The target is a bacterial NAD-dependent DNA ligase adenylation domain-containing protein: MNELIRQKIRQYLVHSFLYYQLDESIISDQHYDEICFEVLQLMETDADAHLLPYHELVKTSLSDDASGFSIRKYPAEIISSAMHLLYQHNPVKSMSFDTFLSRFGYSLS

The starting binder is a nanobody: QLQLVESGGGLVQAGGSMRLSCAASRNVIDFIAGWHRQAPGKQRELVAKIYGDSTIYADSVKGRFTISRDNTKNTVYLQMNSLKVEDTAVYYCAAARVQTREHYWGQGTQVTVSS

This is the structural model for those sequences.
């Protein structure tokens, strides 16, 4: 499995989660649409697309809206990656990660 | 706030070619542009999409149809070659910004392929 392809899938899921579940955005609307189109194109052209991580989740979400709008449940590892990324882009860095998560209703053990 | 007007449809013999045009009322460089079609009694289906230099085609039209755009003319094209009777449909132009779920459609243009 090509590592760049796996990264694109993760970018799609991470930024879909941030935007649709948390109303947060750290990339431009155009950049998000570009990611969606690239993932859609991959699903249409790569013979091994069914072997990609989260294939069914990604394929289903893109079929109706061409975006992650319809996704309601995200894999825990995607949520974790998204929250770390959002934390790193937070302009106020005095807050601990645990405190940051609690503001969104999440906790880590 | 975005108007799309299709043109170029009509009657064509099977095996022939036809080019559809979609004139947009303003610049659509940031939109995912596309063509859909609807045959009588059937659901509307995707034909092709274009974003930047990247394209997606339905399996039924791959190798026969080509989507393109001219951003200086705010126009999206569909070149249709090797036409078949089953390509008979109303063809609709579409433009979308996906994240914000912003969608626009044209009025449609009839394409009829005779045997």

The site is mostly helical. The nanobody's CDR2 loop covers the target's F37, L40 and Q41, while CDR3 reaches the target's Y19, Y20 and Y32, its acidic D29 and D33, and a loop carrying D65. Numbering runs sequentially along each chain and follows no antibody scheme.

Every structure and every effect on binding here is computed, not measured. Each mutant is built on the best design so far, the incumbent, and its mutations carry forward only if it ranks higher.

Does S to G at position 54 loosen the binder's hold on the target? Yes, the predicted hold is far weaker. The serine rests against the target's F37, and with glycine there the binder cannot be placed reliably. Losing the side chain may cost both that contact and some of the stiffness of CDR2.

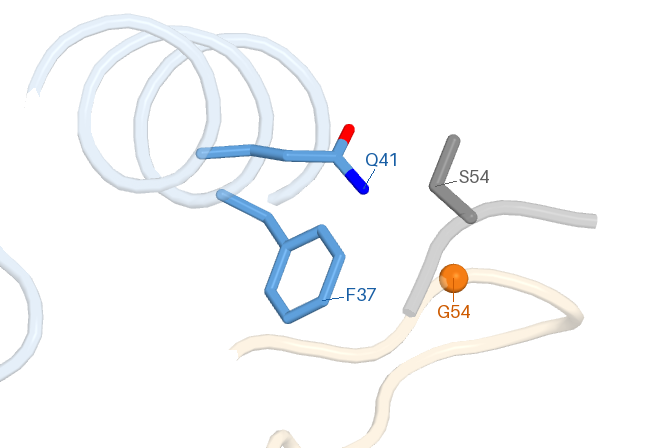
S to G at position 54 beside the target's F37 and Q41, with the old side chain gray, the new one orange and target residues blue. In every panel, a dashed line is a polar contact in that particular model; the text goes by what most predictions agree on, which may be fewer bonds.

Is Q to E at position 99 a good or bad idea for binding? A bad one: predicted binding drops sharply. The glutamine lies against the target's Y19, D29 and Y32 and hydrogen bonds to D29. Glutamate has nearly the same shape but brings a negative charge toward that aspartate. Repulsion is a likely explanation, though the mutant gives no dependable structure to check.

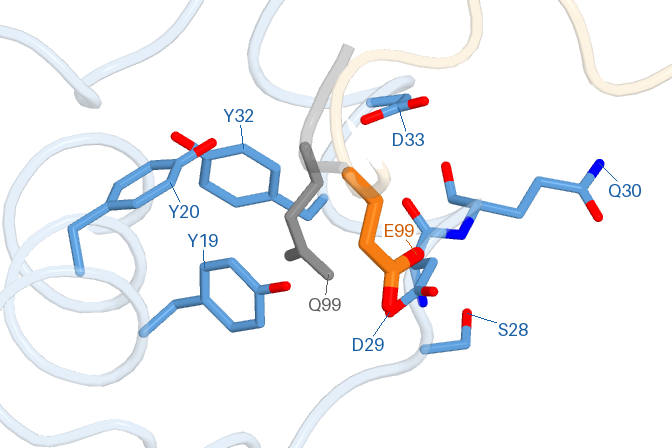
Q to E at position 99, overlaid on the earlier pose near the target's Y19, D29 and Y32.

What do K to E at position 49, Y to R at 51 and I to V at 56 do to the strength of the complex? They are predicted to weaken it severely. All three original residues touch the target's F37, and no convincing arrangement emerges without them. Disturbing so much of that ring's cover probably matters, but the blame cannot be divided.

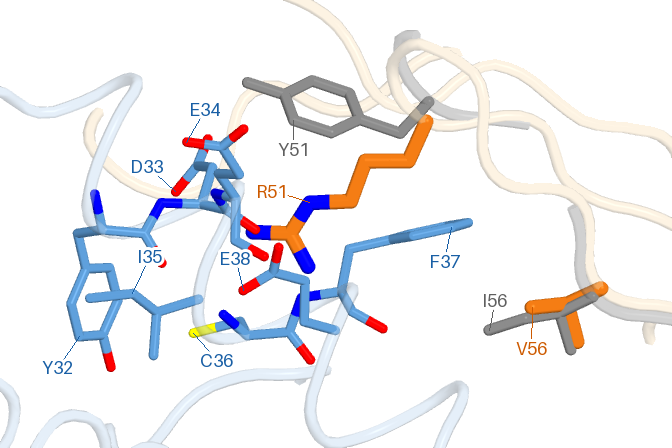
Y to R at position 51 and I to V at 56, overlaid on the earlier pose near the target's D33, E34 and F37.

How does S to Y at position 54 change affinity? It is expected to lower it a great deal. Serine fits against the target's F37, whereas tyrosine leaves the binding mode uncertain. Since glycine also fares badly, this spot may need a small side chain and have little room for a ring.

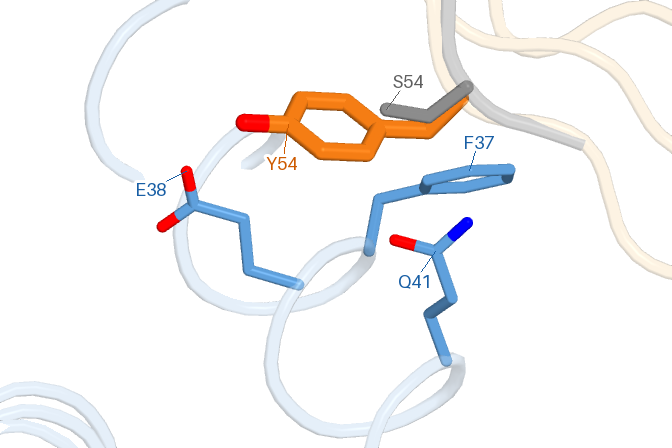
S to Y at position 54, overlaid on the earlier pose near the target's F37, E38 and Q41.

Which binds more strongly, the incumbent or a mutant with R to Q at position 101? The mutant is predicted to, and it becomes the incumbent. Arginine forms a salt bridge with the target's D65 and touches its F69. Glutamine lies against both and hydrogen bonds to the target's S67 and the backbone of D65. The binder's V98 also gains contact with the target's D33 and a backbone hydrogen bond to S67. The shorter side chain may let CDR3 settle closer, outweighing the lost salt bridge.

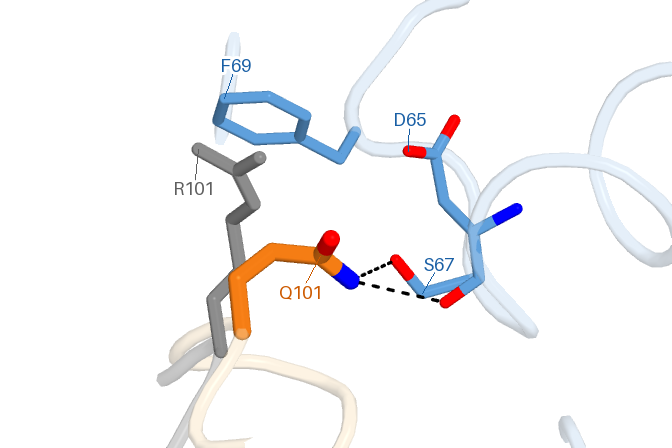
R to Q at position 101, with the target's D65, S67 and F69.

Does K to I at position 49 damage the interface? Yes, modelled binding suffers badly. Lysine leans on the target's F37, and the isoleucine mutant finds no clear way to dock. A hydrophobic residue might seem a natural partner for a ring, but isoleucine branches near the backbone and lacks lysine's reach and charge, either of which could matter on this acidic surface.

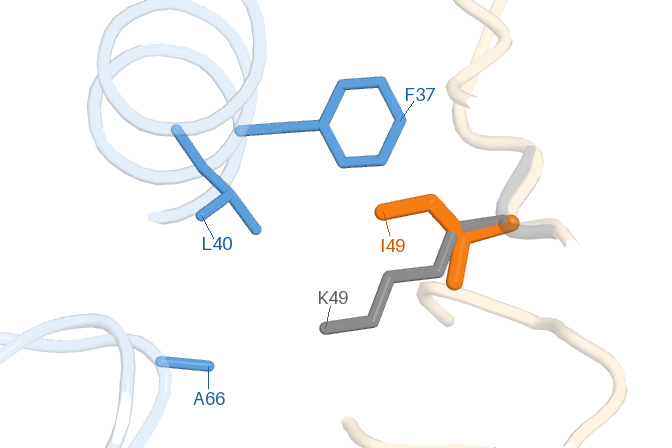
K to I at position 49, overlaid on the earlier pose near the target's F37, L40 and A66.

Does Q to E at position 101 reduce the binder's grip? Yes, the computed grip is much weaker. Glutamine hydrogen bonds to the target's S67 and the backbone of D65, while glutamate's contacts cannot be trusted. Its side chain cannot donate a hydrogen bond and probably repels that aspartate, two problems that neither arginine nor glutamine has.

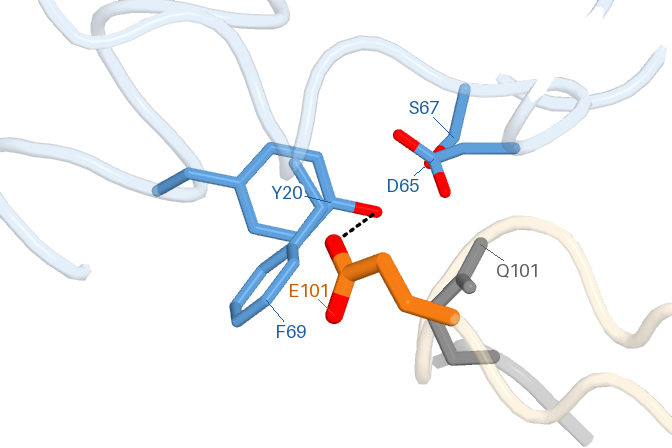
Q to E at position 101, with the target's Y20, D65, S67 and F69.

I to L at position 56: good or bad for binding? Neither, really. Predicted binding holds steady, so isoleucine stays. Leucine keeps the target's L40 and Q41 but trades its F37 for E44, and the binder's V98 gains a backbone hydrogen bond to the target's Y20. Either aliphatic shape seems to suit this stretch of helix.

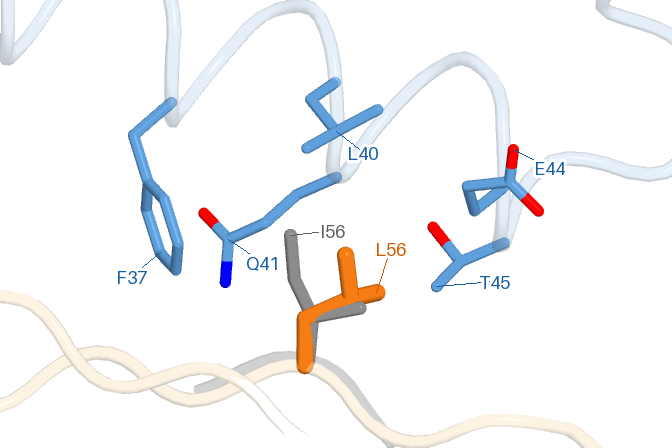
I to L at position 56, with the target's F37, L40, Q41 and E44.

What happens to the complex with K to F at position 49, R to Y at 97 and V to Y at 98? It is predicted to become far weaker, with no well-defined geometry. In the incumbent, K49 meets the target's F37, R97 only grazes the target's D33, and V98 nestles among the target's D33, C36, A66 and S67. Three rings may crowd the site, though losing the lysine could be enough.

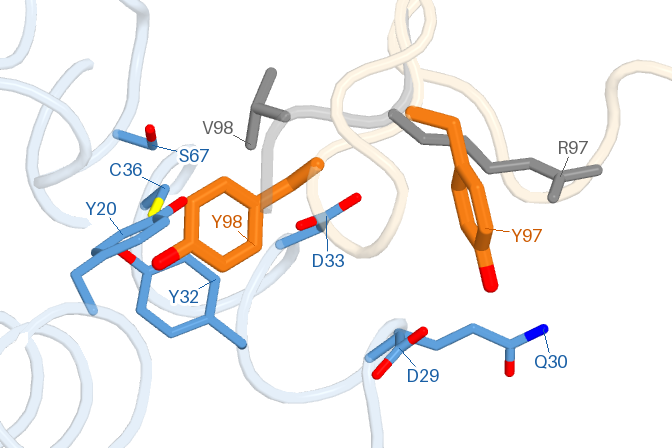
V to Y at position 98 and R to Y at 97, overlaid on the earlier pose near the target's D33, C36 and S67.

How does affinity respond to K to S at position 49, S to D at 54 and I to F at 56? The prediction is a steep fall. Again three neighbors of the target's F37 change together, and where their replacements sit is unclear. Binder positions 49 and 54 are each sensitive alone, so this says little about phenylalanine at 56.

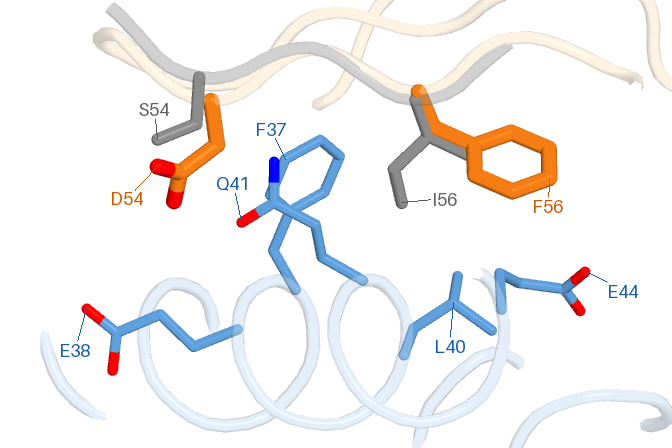
I to F at position 56 and S to D at 54, overlaid on the earlier pose near the target's F37, L40 and Q41.

How does a mutant with I to L at position 56, V to L at 98 and H to F at 103 rank against the incumbent? Their predicted binding looks equivalent, and the incumbent stays. The binder's L56 touches the target's L40 and E44. Leucine at 98 keeps the backbone hydrogen bond to the target's D33 but loses its C36 and S67. Either residue at 103 only brushes the target's D65, which may explain why that swap is tolerated here.

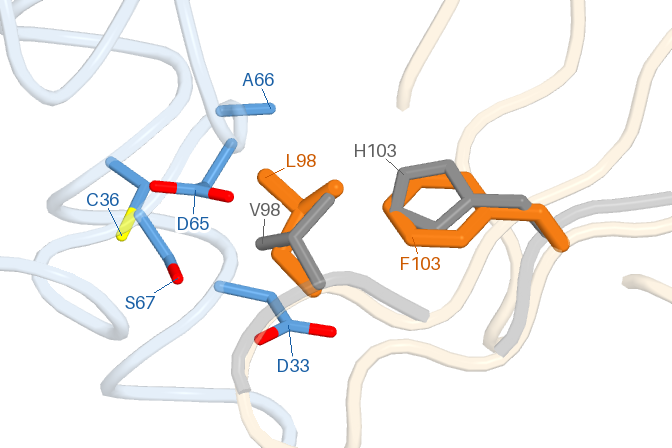
V to L at position 98 and H to F at 103, with the target's D33, D65 and A66.

Do I to V at position 50, Y to M at 51 and R to E at 97 harm the interface? Yes, predicted binding suffers heavily, and the new contacts are uncertain. The binder's I50 and R97 hardly reach the target, but Y51 lies across the target's D33, E34 and F37 and hydrogen bonds to the backbone of its Q30. Losing that ring could hurt, as could adding an acid near the target's D33.

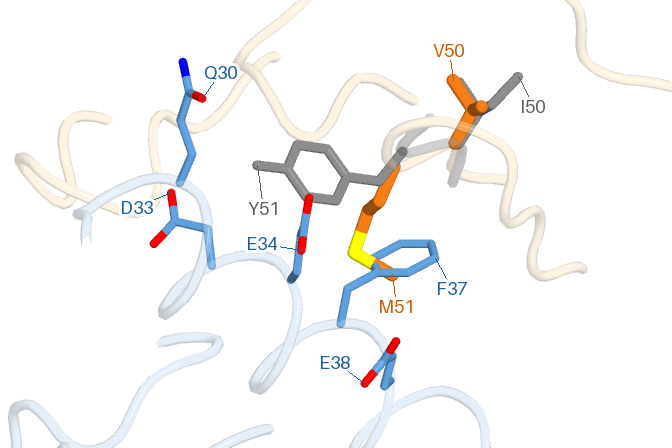
Y to M at position 51 and I to V at 50, overlaid on the earlier pose near the target's Q30, E34 and F37.

Does Y to N at position 51 weaken the hold on the target? Yes, the modelled hold is greatly reduced, and the binder has no settled placement. Asparagine can form hydrogen bonds, but it is probably too small and polar to replace tyrosine's broad contact with the target's D33, E34 and F37.

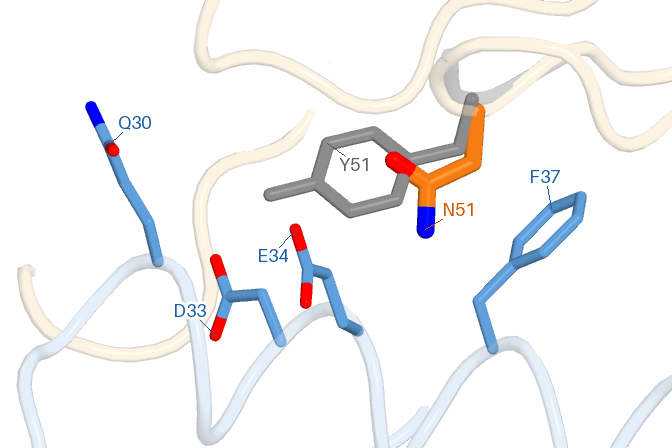
Y to N at position 51, overlaid on the earlier pose near the target's Q30, D33, E34 and F37.

Is Q to L at position 99 a good or bad move? A good one: predicted affinity rises, making this the incumbent. Leucine gives up the hydrogen bond to the target's D29, yet still touches its Y19, D29 and Y32 and now presses on Y20 too. The backbone hydrogen bonds to the target's Y20 and D33 survive. This tyrosine-lined patch appears to prefer a nonpolar side chain, which also fits glutamate's poor showing.

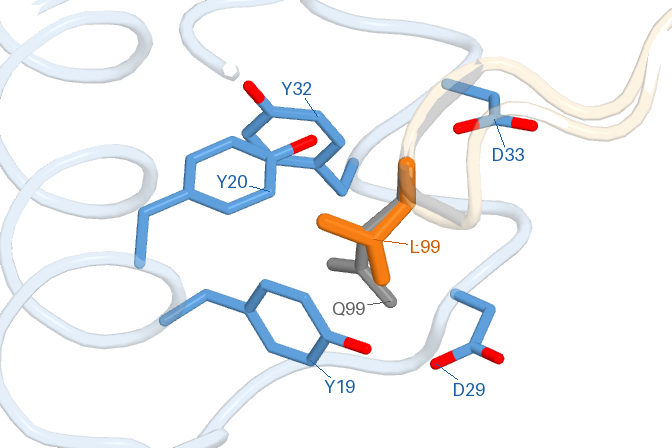
Q to L at position 99, with the target's Y19, Y20, D29 and Y32.

What do V to L at position 98, L to M at 99 and T to I at 100 do to the complex? They are predicted to strengthen it, and all three carry forward. The binder's L98 keeps its backbone hydrogen bonds and exchanges contact with the target's A66 for D65. M99 keeps leucine's contacts except the packing against the target's Y20, and I100, like threonine, just skims the target's Y19 and D29. The binder's Q101 picks up the target's A66. The loop may fit better as a whole, but no single mutation can claim the gain.

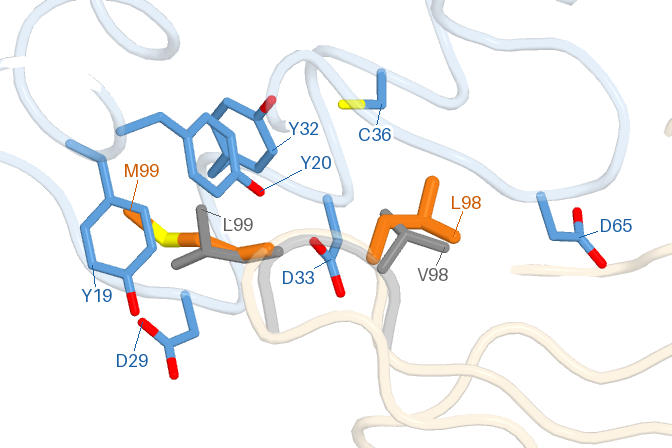
V to L at position 98 and L to M at 99, with the target's Y19, Y32, D33, C36 and D65.

How does I to F at position 100 affect affinity? It is expected to leave it about unchanged, so isoleucine remains. The ring rests on the target's Y19 and D29, which isoleucine scarcely reaches. Extra contact does not automatically improve the prediction.

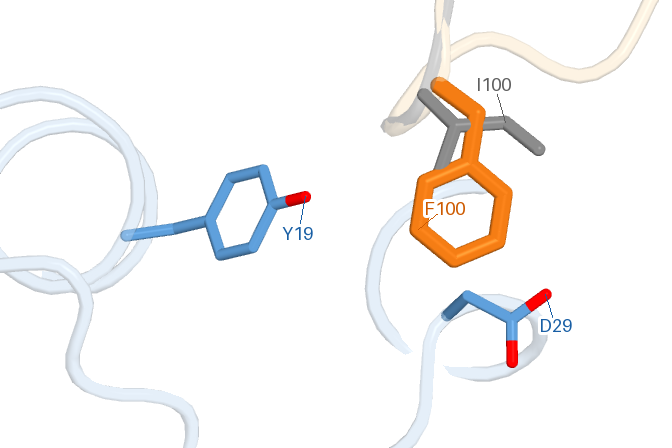
I to F at position 100, with the target's Y19 and D29.

Which is stronger, the incumbent or a mutant with H to F at position 103? The incumbent is predicted to bind more strongly. Its histidine now hydrogen bonds to the backbone of the target's D65. Phenylalanine merely sits against that residue, and the binder's Q101 loses touch with the target's A66. The same swap was tolerated in an earlier combination, plausibly because the histidine then had no such bond to lose.

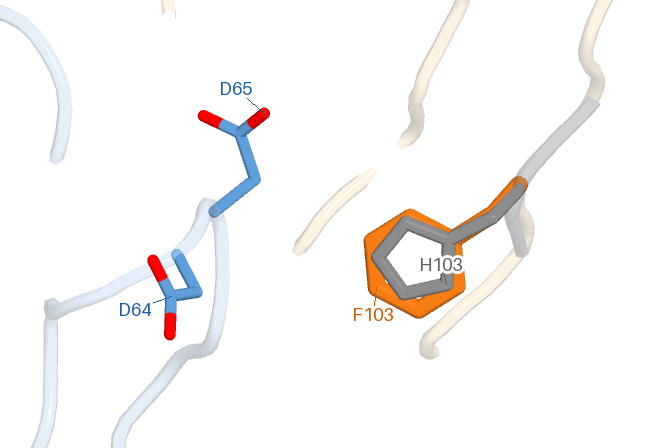
H to F at position 103, with the target's D64 and D65.

Is the interface damaged by I to L at position 32, Y to F at 57 and R to A at 97? Yes, computed binding is far poorer, with no reliable structure. The binder's I32, in CDR1, touches the target's F37, while Y57 and R97 have only glancing contact with the target's E44 and D33, respectively. Every mutant that replaces R97 fares badly, but it never changes alone, and the contacts do not settle the cause.

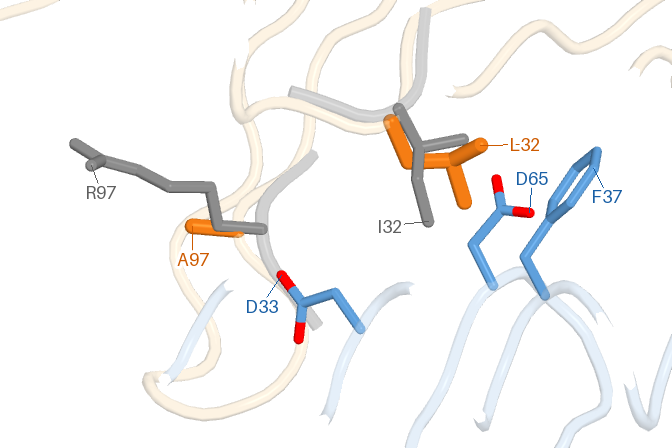
I to L at position 32 and R to A at 97, with the target's D33, F37 and D65.

Does Y to L at position 51 loosen the binder's hold? No, the predicted hold is about the same, and the incumbent keeps its tyrosine. Leucine loses the hydrogen bond to the target's Q30 and the contact with its D33, but still covers E34 and F37. Set beside asparagine, this suggests that nonpolar bulk matters more here than the hydrogen bond.

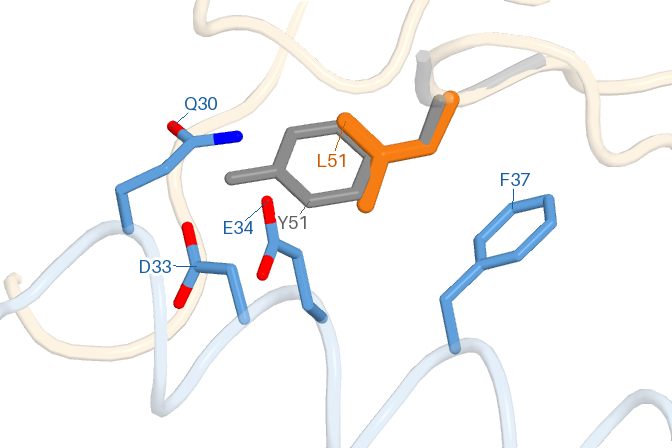
Y to L at position 51, with the target's Q30, D33, E34 and F37.

The best design overall carries V to L at position 98, Q to M at 99, T to I at 100 and R to Q at 101. Its interface is modelled with confidence, and it is predicted to bind far better than the start: QLQLVESGGGLVQAGGSMRLSCAASRNVIDFIAGWHRQAPGKQRELVAKIYGDSTIYADSVKGRFTISRDNTKNTVYLQMNSLKVEDTAVYYCAAARLMIQEHYWGQGTQVTVSS

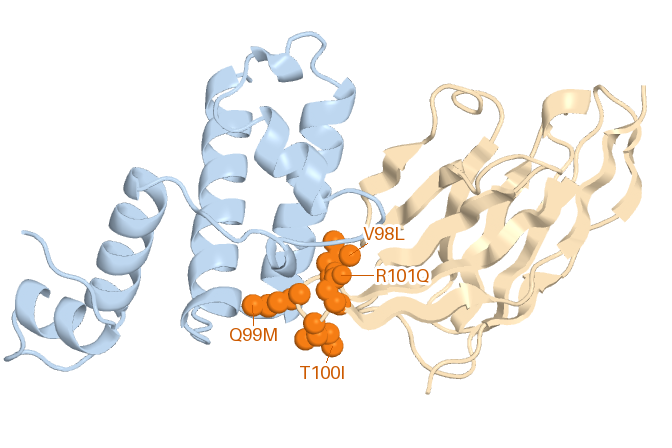
The whole final complex, with the target pale blue, the binder pale orange and the side chains that differ from the start as orange spheres.

So what does this target want from a binder? The predictions favor a close fit around its F37, supplied by the binder's I32, K49, Y51, S54 and I56. They favor serine at 54, a sizeable hydrophobic surface such as tyrosine or leucine at 51, and isoleucine or leucine at 56. Position 49 does best as lysine, which in the final model also forms a salt bridge with the target's D65.

In CDR3, the predictions favor nonpolar residues at 98 and 99, with leucine and methionine the best pair seen, and backbones that hydrogen bond to the target's Y20, D33 and S67. Binder position 100 accepts isoleucine or phenylalanine. Glutamine at 101 and histidine at 103 supply hydrogen bonds to the backbone of the target's D65.

The changes to avoid, by the same predictions, are glutamate at 99 or 101 beside the target's aspartates, glycine or a large ring at 54, a small polar residue such as asparagine at 51, and replacing the lysine at 49. The histidine at 103 is also worth keeping once its hydrogen bond has formed.